# Nanobody swaps against a Leptospira formyl transferase domain protein

The target is a formyl transferase domain protein from Leptospira.

Target sequence: MSKPKIIILTSRKWNEWIANDSEIRNISEPKLIASIEEFKLEALVEFEPEFIFVPHWSFVIPGAIFSKFRTVIFHMTDLPYGRGGSPLQNLIQRGQAKTKISAIECGEGLDTGAVYCKQDLDLYGSAEEIFLRASKVIRSMIVKILVERMEPIPQRGEVTEFKRRKPDESDLTGKKWENGTELYDFIRMLDAPGYPKAFIDLGEFRIELSEVFIKQEGLKGTFEIRKKIL

Starting nanobody, numbered sequentially along the chain: QVQLQESGGGLVQAGGSLRLSCAASGFTVRYADMGWYRQAPGKEREFVAAILFDGDTYYADSVKGRFTISRDNAKNTVYLQMNSLKPEDTAVYYCAALNLDDWDGYAYWGQGTQVTVSS

Here is the predicted structure of the unmutated complex.
Amino acid sequence: MSKPKIIILTSRKWNEWIANDSEIRNISEPKLIASIEEFKLEALVEFEPEFIFVPHWSFVIPGAIFSKFRTVIFHMTDLPYGRGGSPLQNLIQRGQAKTKISAIECGEGLDTGAVYCKQDLDLYGSAEEIFLRASKVIRSMIVKILVERMEPIPQRGEVTEFKRRKPDESDLTGKKWENGTELYDFIRMLDAPGYPKAFIDLGEFRIELSEVFIKQEGLKGTFEIRKKIL
Amino acid sequence: QVQLQESGGGLVQAGGSLRLSCAASGFTVRYADMGWYRQAPGKEREFVAAILFDGDTYYADSVKGRFTISRDNAKNTVYLQMNSLKPEDTAVYYCAALNLDDWDGYAYWGQGTQVTVSS
């Protein structure tokens, strides 16, 4: 019996392993698209994927593609709660220790597509550690969608939206902290590649904070001091 | 409010050069995935170039070696340096903030700037 053909579409290297995962290959015929040059309607029509799974993709997904192929994206909230940007940081700032990843249909509306499934995600550790954990959860969700032949169900319930963080919100200077847990959360939620790390400015120099741990008598972590690039 | 404002378009002779600018507000380009797309009359909007958060750059085959994407963090601005321009480069060029809100496959768009390359 032929296995369903699928695409794993990602512009982040840490998600590429999903296309080579033994269980994914056992239940499907996966093809990795990791480059904008490979992401073309003609090639997709020739390949005839049953699903395009998108753990992450920075580039535009054209309507011509998601209207023709079942395209599944993953959002780090319990949709319709938490539509919008910076979901991880918004969740951590709200004191959440856990969330769900929602697998939904890609469509014209942002974060509004019908839901295939939801899976729990623990929010301990740095943002980078959480993203790596999320990649494993997404792999399990793909397996579940394929094995159970899931059909998506329209979102129901109260919609809430998250506001985007502004660039200067990573500055620790002058902020009032209620306790060490709040400061710990602020540092760790920004501790990932490509995020503006929590910082304190000292004149021409910037102290960036990362790798923070709670200790009995406070917080311990790593800092780097660099001359500011104006 | 995320806003992208392109400038620097215009009429240029084949073989010439032009530099497009995209001034961004509402987010920091240093940590964003940014791109340029273009749309010629009667054609679909197509990918031109991108610079990702880690500094990696990507180019469409048709522009590779001729176009260079870059960013100026101090001005919160992304540039597209277009050299050796050809008539087939004629299009409206759009700046894009790619996956800005972790919305895979989505972009914020500027209003576009016209580039016309004459023979």
């Amino acid at each position: 019996m032929s296995k369903p053909k699928i695409i794993i579409l990602t512009s982040r290297k840490w998600n590429e392993w999903i296309a080579n995962d033994s269980e994914i290959r056992n239940i499907s015929e996966p093809k990795l698209i990791a480059s904008i040059e490979e992401f073309k309607l003609e090639a997709l029509v020739e390949f005839e994927p049953e699903f395009i799974f998108v753990p992450h993709w920075s580039f535009v997904i054209p309507g011509a593609i998601f209207s023709k192929f079942r395209t599944v994206i993953f959002h780090m909230t319990d949709l319709p709660y938490g539509r919008g940007g910076s979901p991880l940081q918004n969740l951590i700032q709200r004191g959440q220790a856990k969330t769900k990843i929602s697998a939904i249909e890609c469509g014209e509306g942002l974060d509004t597509g019908a839901v295939y499934c939801k899976q729990d995600l623990d929010l301990y550790g740095s943002a980078e550690e959480i993203f790596l954990r999320a990649s494993k959860v997404i792999r399990s969700m793909i397996v579940k969608i394929l094995v159970e032949r899931m059909e998506p169900i329209p979102q129901r319930g109260e919609v809430t939206e998250f506001k985007r963080r502004k660039p200067d919100e990573s500055d620790l200077t002058g902020k009032k902290w209620e306790n060490g847990t709040e400061l710990y959360d602020f540092i760790r939620m920004l501790d990932a590649p490509g995020y503006p790390k929590a910082f304190i400015d000292l004149g021409e120099f910037r102290i960036e904070l990362s790798e923070v741990f709670i200790k009995q008598e406070g917080l311990k972590g790593t800092f780097e001091i660099r001359k500011k690039i104006l | 409010q995320v806003q992208l404002q392109e400038s620097g378009g215009g009429l240029v002779q084949a073989g010439g050069s032009l530099r497009l600018s995209c001034a961004a507000s509402g987010f920091t380009v240093r940590y964003a995935d940014m791109g340029w797309y273009r749309q010629a009359p009667g054609k679909e909007r197509e990918f031109v170039a991108a610079i990702l958060f880690d500094g990696d750059t990507y180019y469409a085959d048709s522009v590779k070696g001729r176009f260079t994407i870059s960013r100026d963090n101090a001005k919160n601005t992304v540039y597209l340096q277009m050299n050796s321009l050809k008539p087939e480069d004629t299009a409206v060029y759009y700046c894009a903030a790619l996956n800005l809100d972790d919305w895979d496959g989505y972009a914020y768009w500027g209003q576009g700037t016209q580039v016309t390359v004459s023979s």

All structures and binding outcomes here are computed predictions, with no measurements behind them.

## Step 1: D101S

The binder's D101, in CDR3, forms a salt bridge with target R164 and rests against target G85. With serine here, the design ranks lower than the starting nanobody, which remains the running best.

The binder shifts, and S101 only grazes target H56 and Y195. A short, neutral side chain cannot keep the charge pair, which probably helps position the loop.

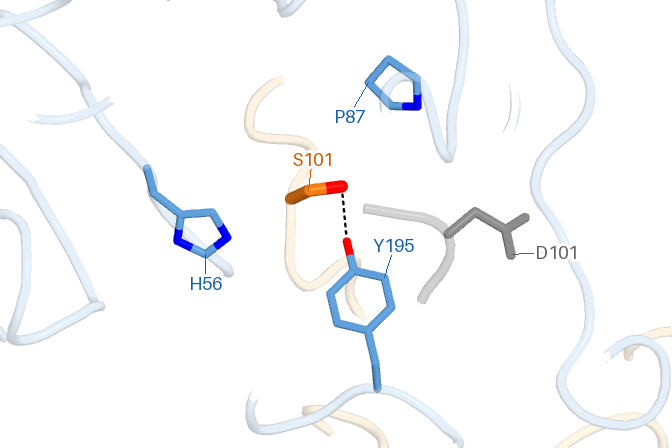
D101S near target H56, P87 and Y195, with the old binder laid onto the new pose, the old side chain gray, the new one orange and target residues blue. Here and below, any dashes link polar atoms that lie close in one sampled model; the text follows the consensus of the predictions, so the two can differ.

## Step 2: L100D

Binder L100, also in CDR3, lies against target R164 and hydrogen-bonds to it through its own backbone. The aspartate variant is a poorer predicted binder and is dropped.

Instead of pairing with the arginine, D100 makes a backbone hydrogen bond to target H56 in a shifted pose, while binder N99 loses its bond to that histidine. The loop's rearrangement seems to outweigh a new salt bridge between binder D56 and target K13.

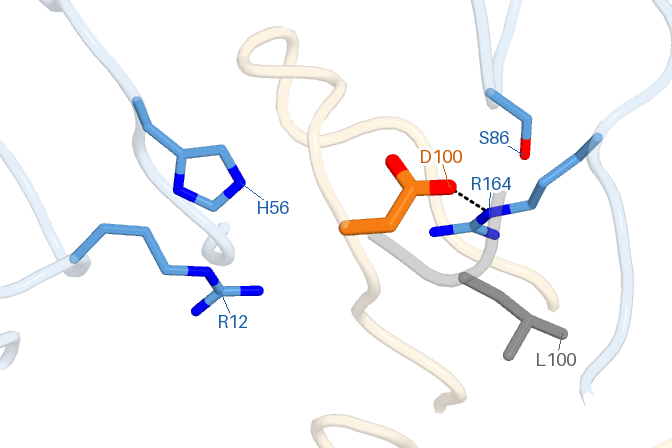
L100D with target R12, H56, S86 and R164, the old binder laid onto the new pose.

## Step 3: Y31D and F53L

In the binder's CDR1, Y31 touches target Y195 and P196; in CDR2, F53 covers target R12, P193 and G194. Swapping both gives a design that scores far below the running best.

No reliable binding pose emerges. Removing two aromatic rings from one patch plausibly costs too much contact, though neither swap can be blamed individually.

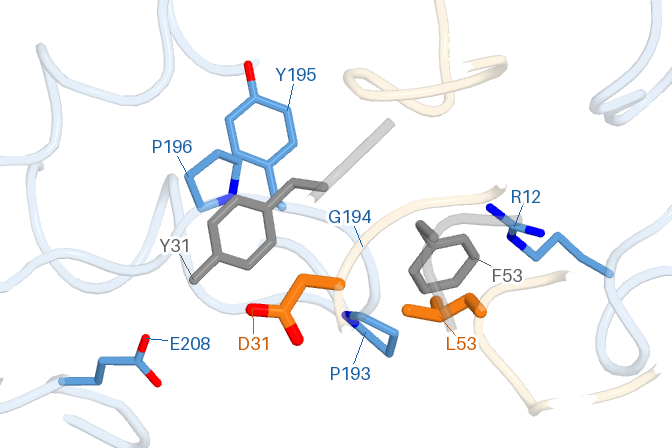
Y31D and F53L with target R12, P193, G194, Y195, P196 and E208.

## Step 4: L98I

Binder L98, early in CDR3, sits against target F59. Changing it to isoleucine makes a far poorer predicted binder, and leucine stays.

The variant cannot be placed on the target with confidence, so contacts offer no explanation. Isoleucine has the same size but branches closer to the backbone, which may not fit the base of this loop.

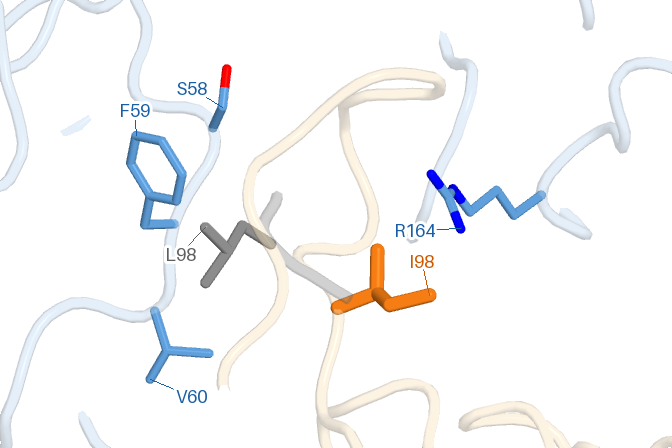
L98I with target S58, F59, V60 and R164.

## Step 5: W103Y

The binder's W103, in CDR3, contacts target G84 and L110 and hydrogen-bonds to the G84 backbone. Tyrosine ranks higher, and this design becomes the running best.

Y103 keeps both contacts, adds target G85 and moves its hydrogen bond to the G85 backbone. The smaller ring may settle more easily against this glycine-rich loop.

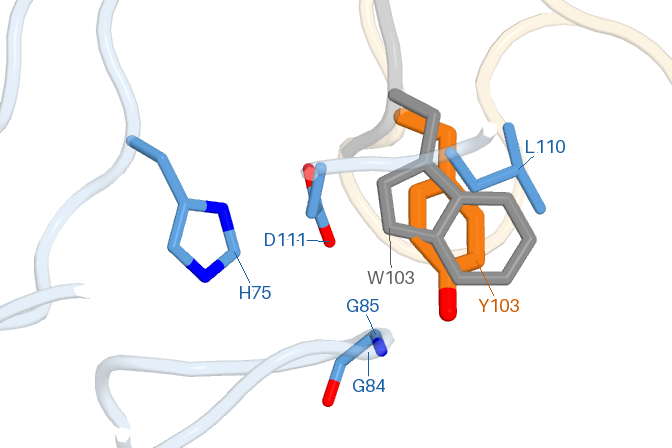
W103Y with target H75, G84, G85, L110 and D111.

## Step 6: G105D

Binder G105, in CDR3, makes backbone-to-backbone hydrogen bonds with target W57 and I61. The aspartate variant ranks far lower than the running best and is discarded.

Its placement on the target is uncertain. Glycine lets two backbones approach closely, and a charged side chain probably crowds that pairing or distorts the loop.

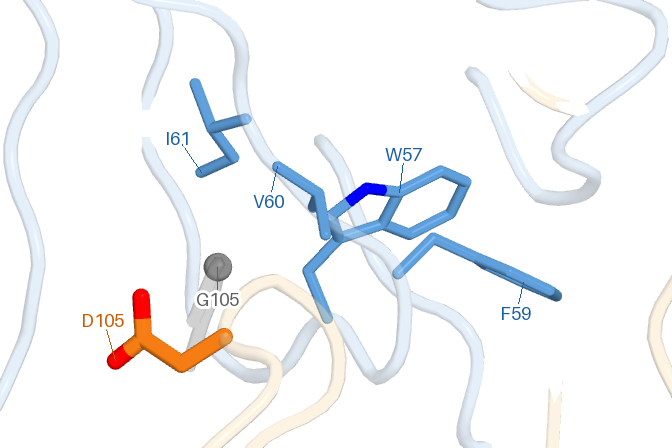
G105D laid onto the earlier design's pose, with target W57, F59, V60 and I61.

## Step 7: N99G and Y103T

In CDR3, binder N99 hydrogen-bonds to target H56 and the W57 backbone and touches S58, while binder Y103 meets target G84, G85 and L110. Together the swaps score above the running best, and both are carried forward.

G99 now bonds backbone to backbone with target S58, and T103 keeps only the contact with target L110. Nearby, binder L98, D104 and Y106 gain contacts with target S58, W57 and G109, respectively. Smaller residues may let CDR3 sit closer, but the credit cannot be divided between them.

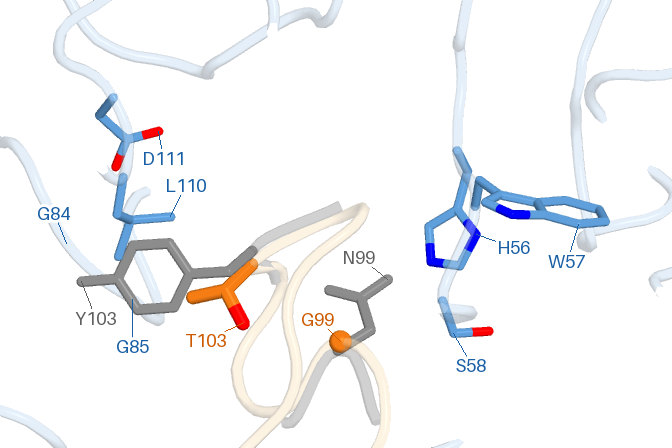
N99G and Y103T with target H56, W57, S58, G84, G85, L110 and D111.

## Step 8: L98S and Y106T

Binder L98 touches target S58 and F59. Further along CDR3, Y106 lies against target G109 and L110 and hydrogen-bonds to the backbone of target G107 and G109. The double swap is a much poorer predicted binder and is not kept.

The pose moves, leaving S98 with only a faint touch on target S58 and T106 with only target L110. Lost hydrophobic bulk and lost hydrogen bonds are both plausible causes.

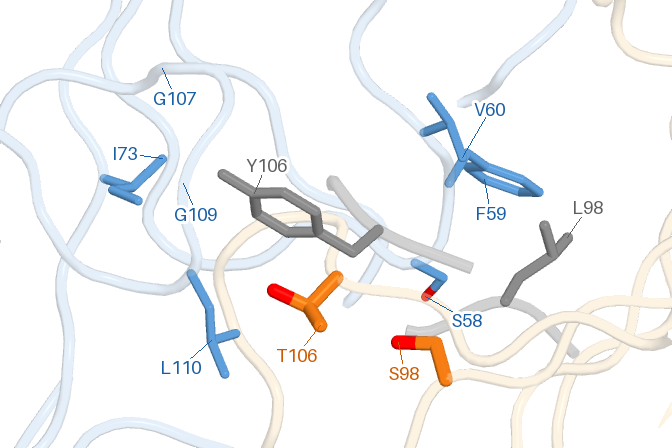
L98S and Y106T with target S58, F59, V60, I73, G107, G109 and L110.

## Step 9: F53I and D104A

Binder F53 covers target R12, P193 and G194, while D104 in CDR3 contacts target H56 and W57 and hydrogen-bonds to the W57 backbone. This pair scores far below the running best.

I53 reaches only target G194, and A104 just brushes target W57 and I73. Isoleucine offers no flat ring to lay against an arginine, and alanine's side chain cannot hydrogen-bond; either loss or both may matter.

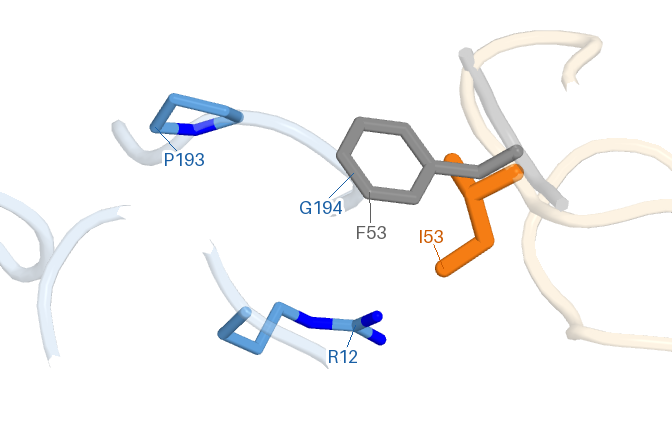
F53I with target R12, P193 and G194.

## Step 10: D102L

In the running best, binder D102 in CDR3 hydrogen-bonds to target Y195. Leucine ranks lower, so aspartate is retained.

L102 nestles against target P87 and F131 but gives up the hydrogen bond. The polar link is apparently worth more here than the hydrophobic contact that replaces it.

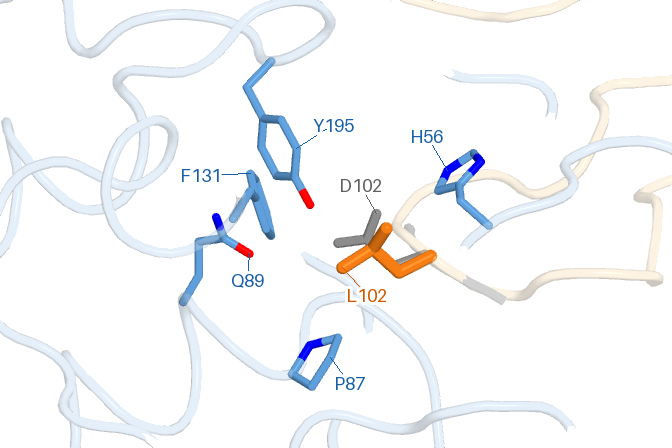
D102L with target H56, P87, Q89, F131 and Y195.

## Step 11: Y31D and L52F

Binder Y31 now lies along target G194, Y195 and P196 and hydrogen-bonds to target E208. L52, in CDR2, touches target F59. The variant scores about level with the running best, which stays unchanged.

D31 keeps the loop contacts without the hydrogen bond, and F52 extends to target S11 and S58, while binder Y58 and Y59 lose their hold on target E37. Gains and losses may cancel. Since Y31D is tolerated here, F53L becomes the likelier cause of the fall in step 3, although L52F could be masking a cost.

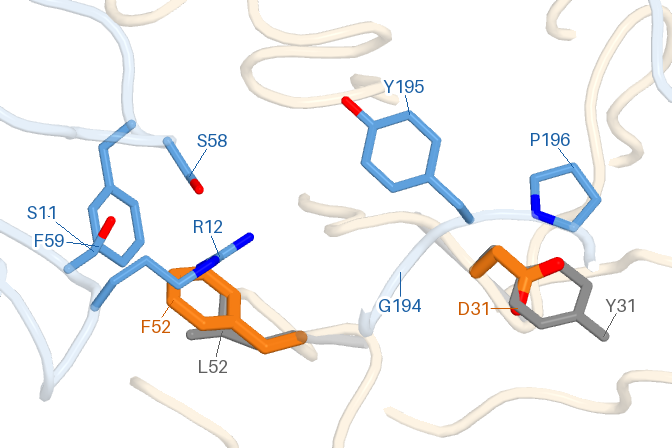
Y31D and L52F with target S11, R12, S58, F59, G194, Y195 and P196.

## Step 12: D33E and Y106Q

Binder D33, in CDR1, forms a salt bridge with target R12 and both touches and hydrogen-bonds to target S58. Binder Y106 rests on target G109 and L110 and bonds to the nearby backbone. With both swaps, the design ranks far lower and is set aside.

E33 keeps the salt bridge and hydrogen bond, and Q106 bonds to the backbone of target G107, E108 and G109. Both lose their snug side-chain contacts, however, which suggests that polar bonds alone do not make up for a poorer fit.

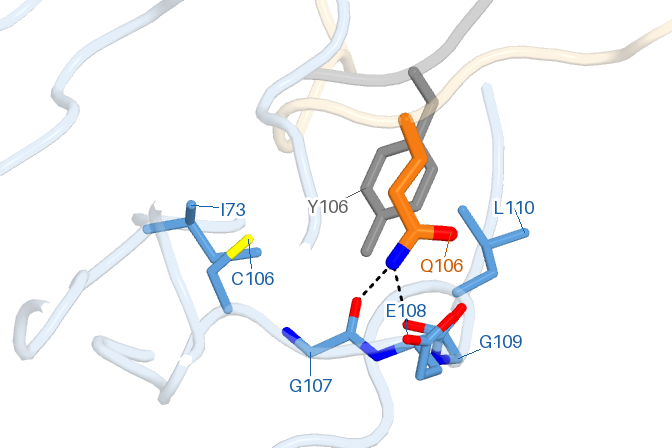
Y106Q with target I73, C106, G107, E108, G109 and L110.

## Step 13: Y58F and T103D

Binder Y58, in CDR2, lies against target S35, I36 and E37, and binder T103 touches target L110. The result is a poorer predicted binder than the running best.

F58 keeps the same contacts. D103 still meets target L110 but brings a negative charge close to target D111. That repulsion is the likelier cause, though the swaps are not tested separately.

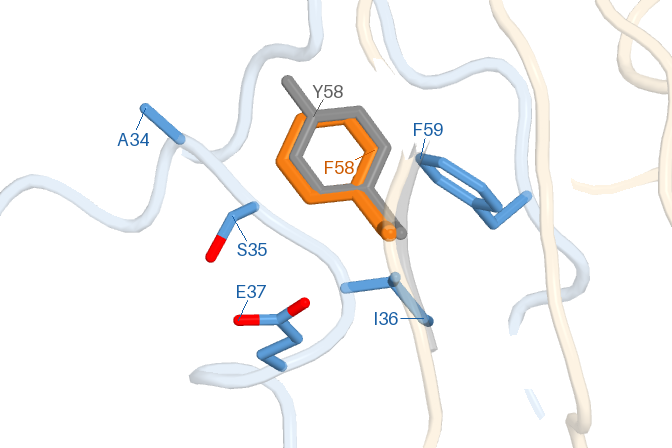
Y58F with target A34, S35, I36, E37 and F59.

## Step 14: D33S

This swap changes only binder D33, the partner of target R12 and S58. Serine scores far below the running best, and aspartate stays.

S33 makes no lasting contact with the target. The binder shifts, and its V2 and G26 lose touch with target R164. The aspartate therefore appears to anchor the overall orientation.

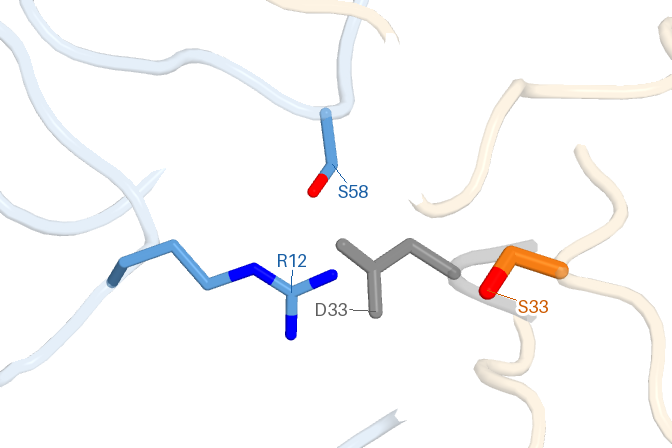
D33S with target R12 and S58.

## Step 15: A50G and D104S

Binder A50, in CDR2, touches target F59, and binder D104 contacts target H56 and W57, hydrogen-bonding to the latter's backbone. The variant is a better predicted binder and becomes the running best.

G50 hardly reaches target F59, while S104 preserves the hydrogen bond. Elsewhere, binder D56 gains a salt bridge with target K13, and binder Y106 loses contact with target G109. Keeping the bond without burying a charge may help, as may the new salt bridge, but neither swap is isolated.

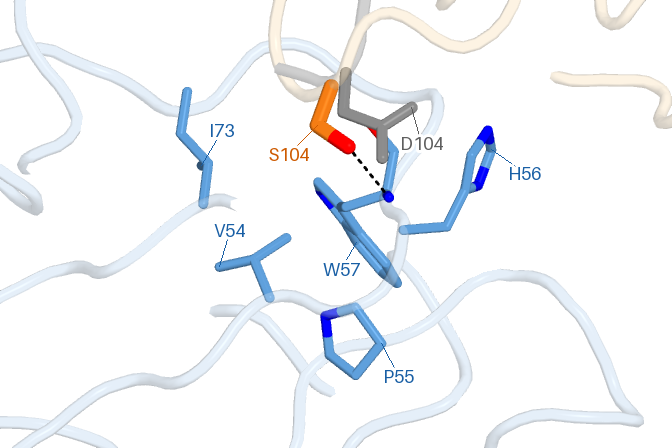
D104S with target V54, P55, H56, W57 and I73.

## The final design

The overall best is the design from step 15, which carries A50G, N99G, W103T (by way of tyrosine) and D104S. It ranks far higher than the starting nanobody, and its interface is predicted with confidence.

Final sequence: QVQLQESGGGLVQAGGSLRLSCAASGFTVRYADMGWYRQAPGKEREFVAGILFDGDTYYADSVKGRFTISRDNAKNTVYLQMNSLKPEDTAVYYCAALGLDDTSGYAYWGQGTQVTVSS

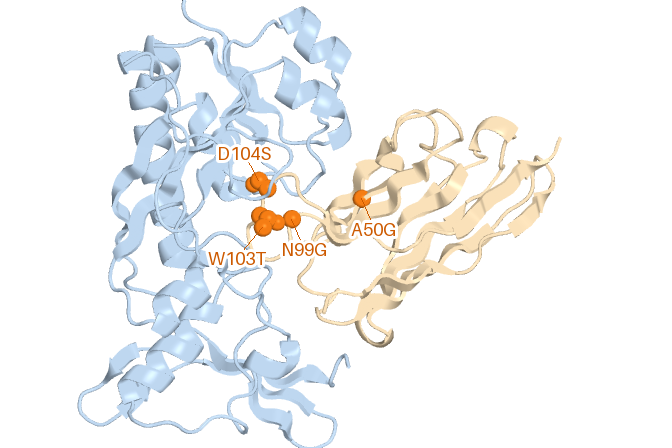
The whole final complex, with the target pale blue, the binder pale orange and side chains that differ from the start as orange spheres.

## What this target wants from a binder

The predictions favor a close fit to the target loop from H56 to I61. On the binder, that means leucine at 98 against target F59, glycine at 105 for backbone pairing, and a small hydrogen-bonding residue such as serine at 104. Glycines at 50 and 99 and threonine at 103 also suit the site, though each arrives with a second swap. Binder framework residues Y37, F47 and W109 contact the same loop but are untested.

Around this core, the favored designs pair binder D33 with target R12, binder D101 with target R164, and binder D102 with target Y195. They also keep the binder's aromatic F53 and Y106, although that evidence comes only from double swaps.

The predictions disfavor removing those aspartates, and also adding aspartate at binder positions 100, 105 and probably 103. Even conservative swaps need care: isoleucine at 98 ranks far lower, as does a design pairing glutamate at 33 with glutamine at 106, so shape appears to matter alongside charge.